# Designing a minibinder against a firefly DUF4806 protein

A phenylalanine juts from one helix of the target, a DUF4806 domain-containing protein from Lampyrinae fireflies. Other hydrophobic side chains surround it, and polar and charged residues line the neighboring helices. The starting binder, a three-helix protein of 69 residues, was modelled across this site. Nothing here was measured: the structures are predictions, and every effect on binding was judged from them by computation.

Target sequence: MENSRKIESVNNHDALKDLRKMLPLSSTDDINQFEIFLGDDEQKKIFTNFISSIGGRNVKDNIHRCLKSIFSNEAATKCSWLGQRGNFRVCDLSSITVLKGTIVFVEMFINDVHYFADQIQVNYNITLKEFEVIGSEWFRLSKLRLKPDKRNPDSSNVVN

Starting binder: SLSEERKAEIKKEVEELAEDAKANGGVPDYDMLVKLAATVLYLKYQDGVISLDQAKSFLKEFVEELKKQ

Each design added mutations to the current lead, the best binder up to that point, and was compared with it. Target residues are labelled as such; all others belong to the binder.

## The middle helix and its neighbors

The first design, L17->S/L43->H, changed leucines that lay against target N49 and target K45 and T48, respectively. It underperformed the starting binder in silico by a wide margin. No reliable binding geometry emerged, so the new contacts are unknown. Putting polar side chains in place of both leucines may have removed necessary hydrophobic packing.

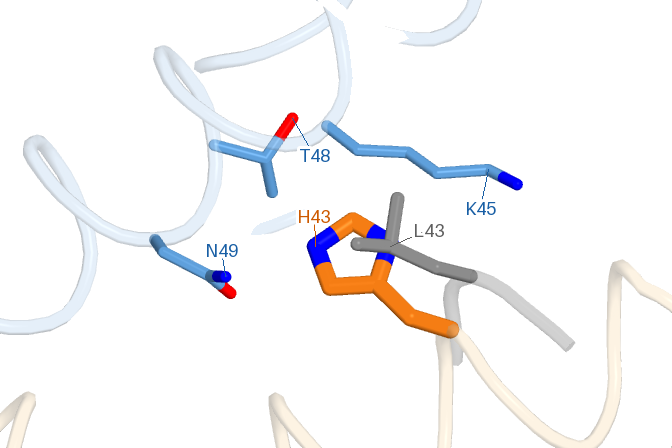
L43->H near target K45, T48 and N49, with the old side chain in gray, the new one in orange and target residues in blue. Dashes in these pictures mark polar contacts in a single prediction; the description keeps to bonds found in a majority of the models.

E5->D/E9->Q/L43->W changed the same leucine beside target K45 and T48, plus two glutamates without persistent target contacts. The result was a predicted loss, again without a dependable model of the complex. Tryptophan may have been too bulky, although the glutamate mutations could also have contributed.

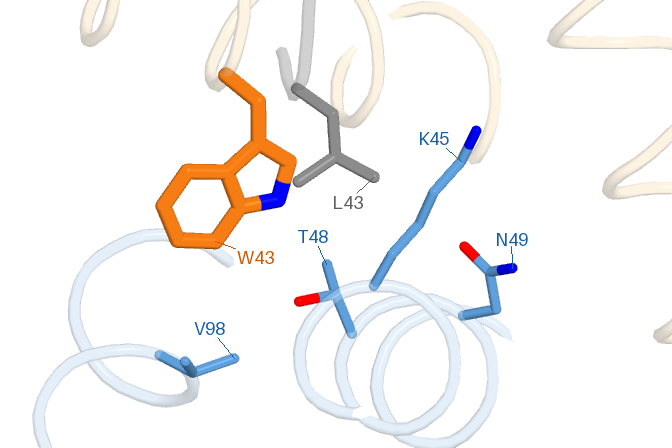
L43->W near target K45, T48, N49 and V98.

In R6->E/V63->M, the arginine had no stable partner on the target, and the valine only grazed target H114. This pair was computed to be favorable and became the current lead. E6 stayed out of contact, while M63 settled against target V113 and H114. Methionine's longer reach is a plausible explanation, even though Y30 lost its hydrogen bond to target H114.

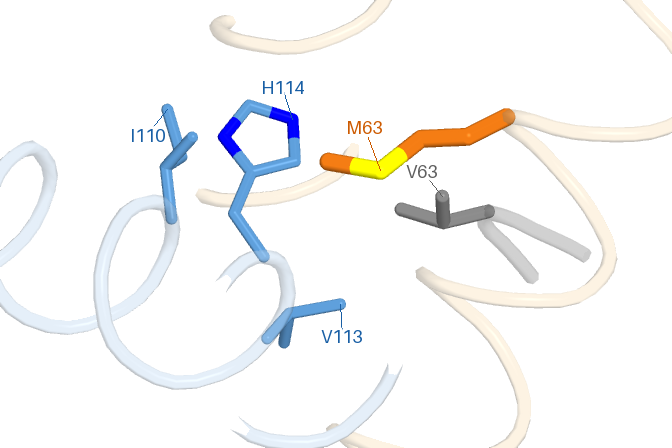
V63->M beside target I110, V113 and H114.

A38->I/A55->M enlarged two alanines that touched target F109, with A38 also meeting target I110. The design underperformed in silico. I38 additionally reached target F105 and V106, and M55 reached target F105, but L41, K56 and M63 each lost a contact. The added bulk perhaps displaced neighbors that already fitted well.

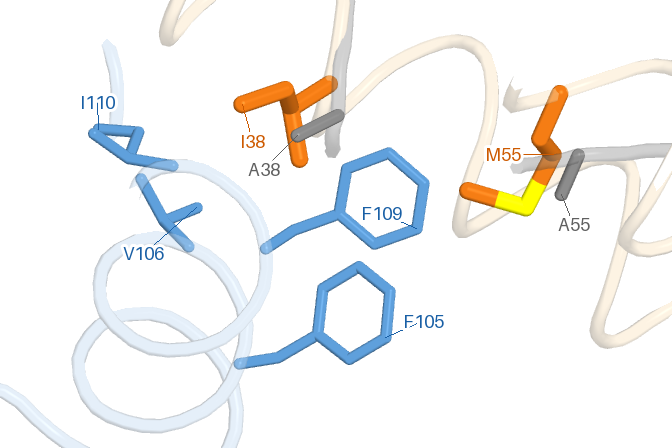
A38->I/A55->M beside target F105, V106, F109 and I110.

## The polar edge near target R20 and S53

M32->Q/V49->K/K60->I replaced a methionine that brushed target S53, a loop valine with no lasting contact, and a lysine resting on target A117. The combination was computed to be unfavorable. Q32 hydrogen-bonded to the backbone of target S53, K49 found no partner, and I60 only skimmed target V113 and A117. These contacts do not clearly explain the loss.

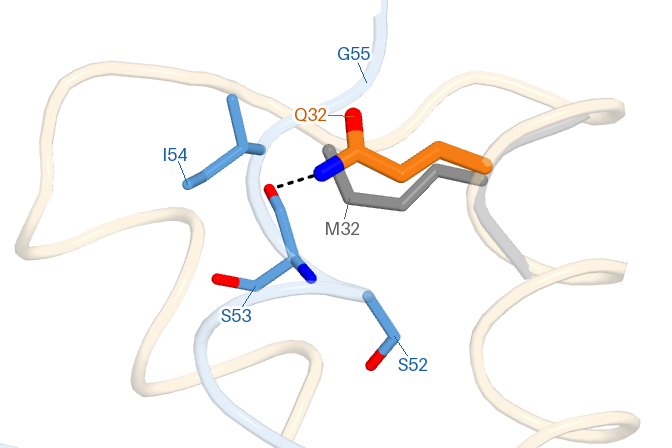
M32->Q beside target S52, S53, I54 and G55.

D20->R/N24->F altered two residues facing target R20: D20 formed a salt bridge with it and touched target L16, while N24 leaned on the arginine. A large predicted loss followed, and the binder could not be placed reliably. Repulsion between arginines is a likely cause, though the phenylalanine's effect cannot be separated.

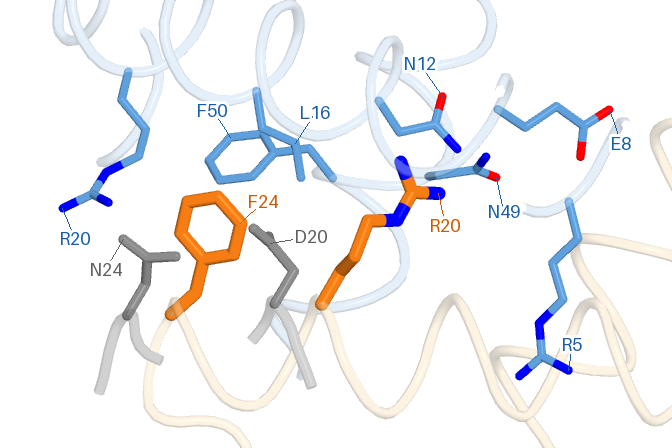
D20->R/N24->F near target N12, L16, R20 and F50.

D20->E/L43->I revisited the aspartate paired with target R20 and the leucine against target K45 and T48. It underperformed the current lead in silico. Both new residues kept the old partners, but N24 left target R20 and hydrogen-bonded to target S53. Side-chain length or branching may matter here even when the chemistry is conserved.

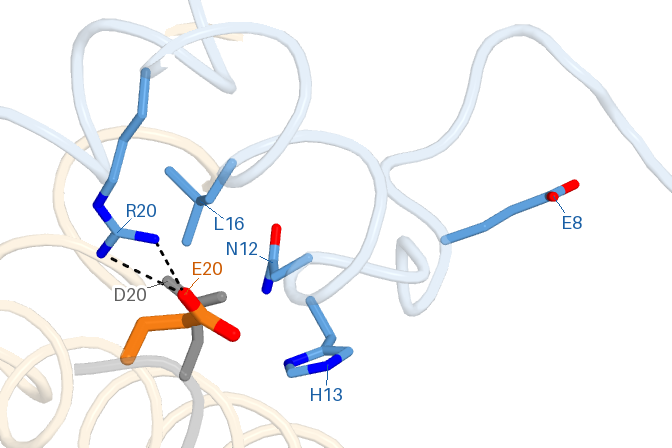
D20->E near target H13, L16 and R20.

N24->Y/L36->H/L43->H put aromatic rings at positions touching target R20, target S52 and S53, and target K45 and T48, respectively. This was computed to be strongly unfavorable. Y24 hydrogen-bonded to the backbone of target L16 and reached target F50, but H36 lost target S52 and H43 lost target K45. The binder shifted and the D20 salt bridge broke, suggesting that the rings did not fit the original arrangement.

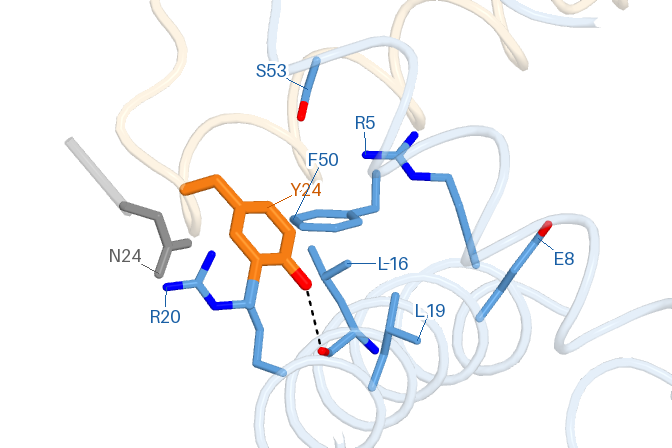
N24->Y near target L16, R20, F50 and S53.

A21->V/M32->Q changed two residues that made only glancing contact with target S53. It outperformed the current lead in silico and replaced it. V21 nestled against target S53, and Q32 hydrogen-bonded to the backbone of target S52. E13 and E16 also gained hydrogen bonds to target N12. Valine may have filled a small gap and helped seat helix 1; since M32->Q had also appeared in a losing design, the glutamine evidently did not guarantee a gain.

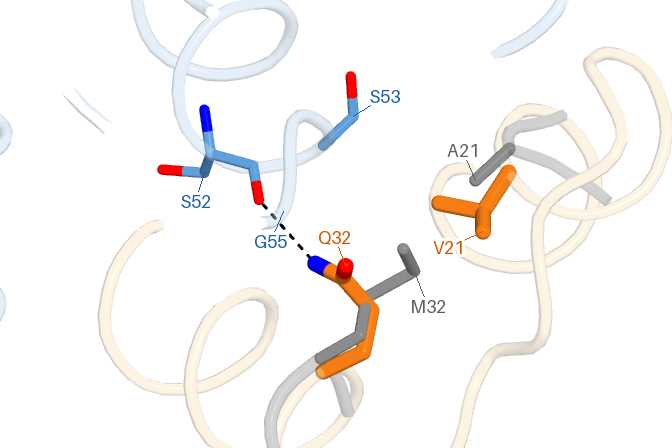
A21->V/M32->Q beside target S52, S53 and G55.

## The aromatic patch and the edge at target N12

In Y42->M/L52->M/K60->I, the tyrosine lay against target F105, the leucine grazed target F109, and the lysine by now only brushed target V113 and A117. The design gave a predicted gain and became the current lead. M42 spanned target T102, F105 and V106, M52 fitted against target F109, and I60 met target F116. Flexible methionines probably suited this uneven hydrophobic surface. No mutation can take sole credit, and K60->I had earlier been part of a loss.

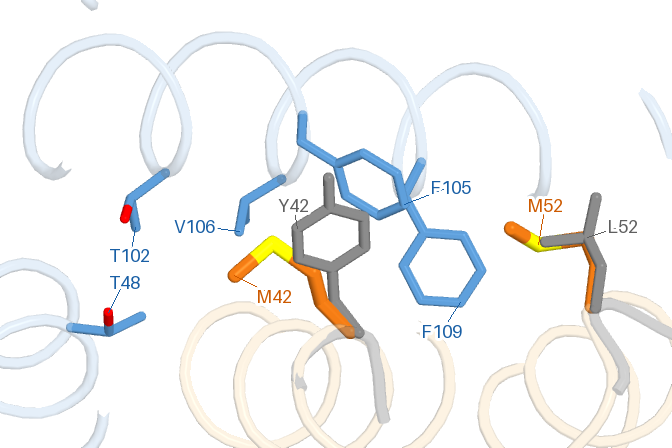
Y42->M/L52->M beside target T102, F105, V106 and F109.

Q32->S/A55->K changed the glutamine bonded to the backbone of target S52 and the alanine against target F109. It underperformed badly in silico. S32 had no steady partner, K55 still touched target F109, and the binder moved, losing its hydrogen bonds to target N12. Serine was probably too short, and lysine may have crowded the ring.

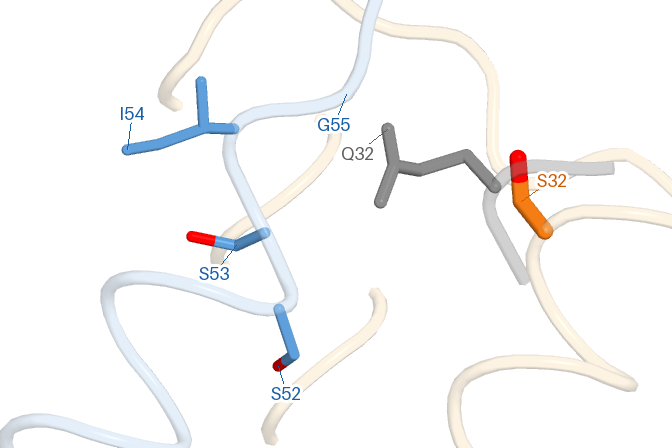
Q32->S near target S52, S53, I54 and G55.

E13->A/L41->Y replaced a glutamate whose backbone hydrogen-bonded to target N12 and a leucine adjoining target F109. The predicted loss was large. Y41 still met target F109, but the binder shifted, A13 made no stable contact, and E16 let go of target N11 and N12. Alanine retains the backbone bonding groups, so the lost hydrogen bond may reflect displacement of the helix.

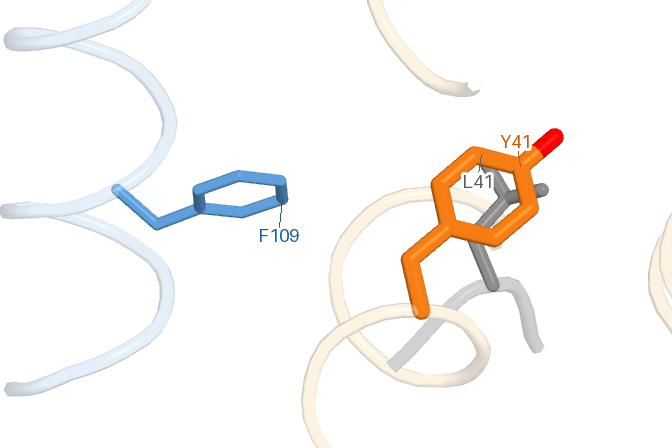
L41->Y beside target F109.

E13->S/L17->N changed that same glutamate and the leucine lying across target N12 and N49. It, too, was computed to be highly unfavorable. N17 formed hydrogen bonds with target N49 and S53, but neither it nor S13 held target N12, and E16 again lost its grip. The new polar contacts apparently could not replace the original seating of helix 1.

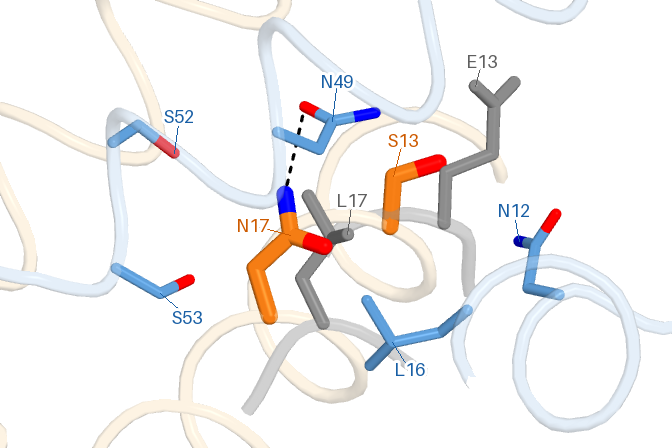
E13->S/L17->N near target N12, L16, N49, S52 and S53.

## Helix 3 and the surface around target F109

A55->E/K67->I altered the alanine against target F109 and a lysine that no longer had a steady target partner. The design fell far short of the current lead in silico. I67 found no partner and E55 still touched target F109, while L41 lost that ring and M42 and Y45 lost target F105. A larger, charged side chain likely disturbed this hydrophobic cluster.

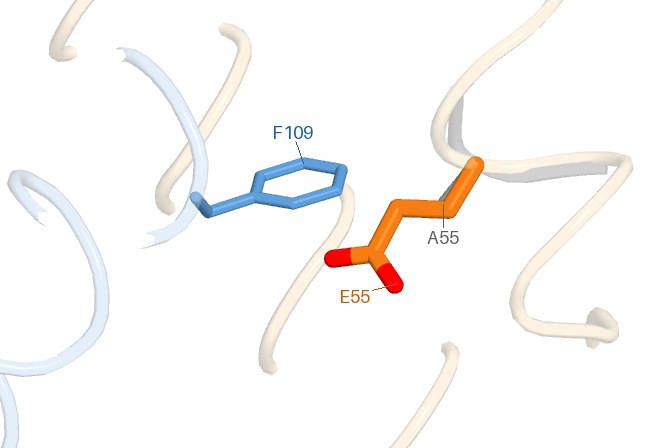
A55->E beside target F109.

L36->R/A55->S replaced the leucine against target S52 and, again, the alanine at target F109. Another large predicted loss resulted. S55 kept its contact, but R36 only skimmed target S52 and S53, and the binder slid out of its hydrogen bonds with target N12. Both positions may prefer nonpolar side chains, though the small serine could have been a bystander.

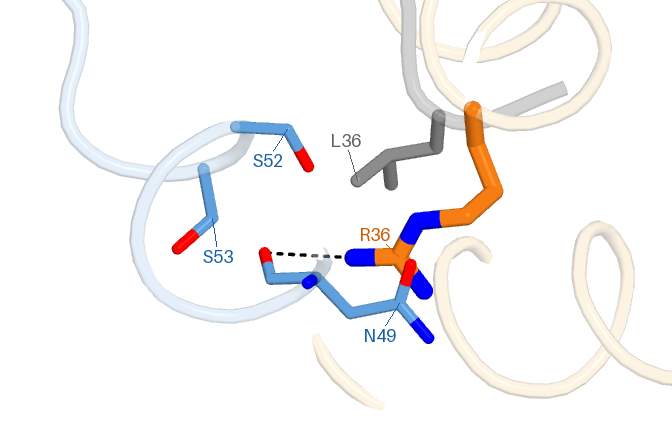
L36->R near target N49, S52 and S53.

A23->M/K56->F changed an alanine that brushed target H13 and a lysine that touched target V113 and formed a salt bridge with target D112. It was computed to be unfavorable. M23 lay against target H13, and F56 met target F109, D112, V113 and F116. The broader packing seemingly did not repay the loss of the salt bridge and of the hydrogen bonds to target N12.

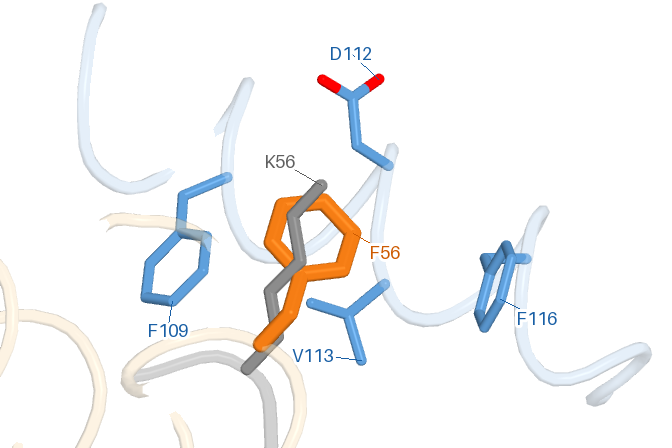
K56->F beside target F109, D112, V113 and F116.

## What the target wants from a binder

The best design overall carried R6->E/A21->V/M32->Q/Y42->M/L52->M/K60->I/V63->M. It far outperformed the starting binder in silico, and its interface was predicted with confidence.

Final binder: SLSEEEKAEIKKEVEELAEDVKANGGVPDYDQLVKLAATVLMLKYQDGVISMDQAKSFLIEFMEELKKQ

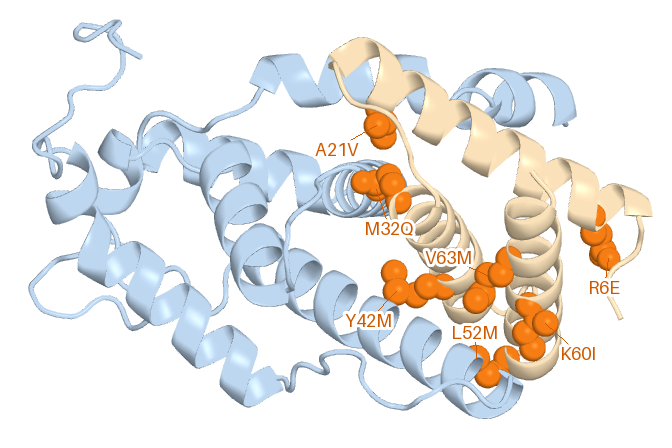
The final complex, with the target in pale blue, the binder in pale orange and side chains that differ from the start as orange spheres.

Because mutations always came in groups, the preferences at individual positions are inferences. The predictions favor a close nonpolar fit around target F109, with small alanines at binder positions 38 and 55 surrounded by L41, M52 and L59. Longer hydrophobic side chains suit the margins: M42 at target F105 and V106, I60 at target F116, and M63 at target H114.

On the more polar face, the predictions favor leucines at 17, 36 and 43, valine at 21 against target S53, and a glutamine at 32 that can reach the backbone of target S52. They also favor keeping E13 and E16 at target N12, along with the salt bridges from D20 to target R20 and from K56 to target D112. The bridge from D47 to target K45 was present in both the starting and final models, but D47 was never mutated.

The changes to avoid, by these predictions, are bulk or charge at position 55, a positive charge facing target R20, and polar or aromatic replacements for the interface leucines at 17, 36, 41 and 43. Added contacts tended to accompany predicted gains only when the rest of the interface stayed seated.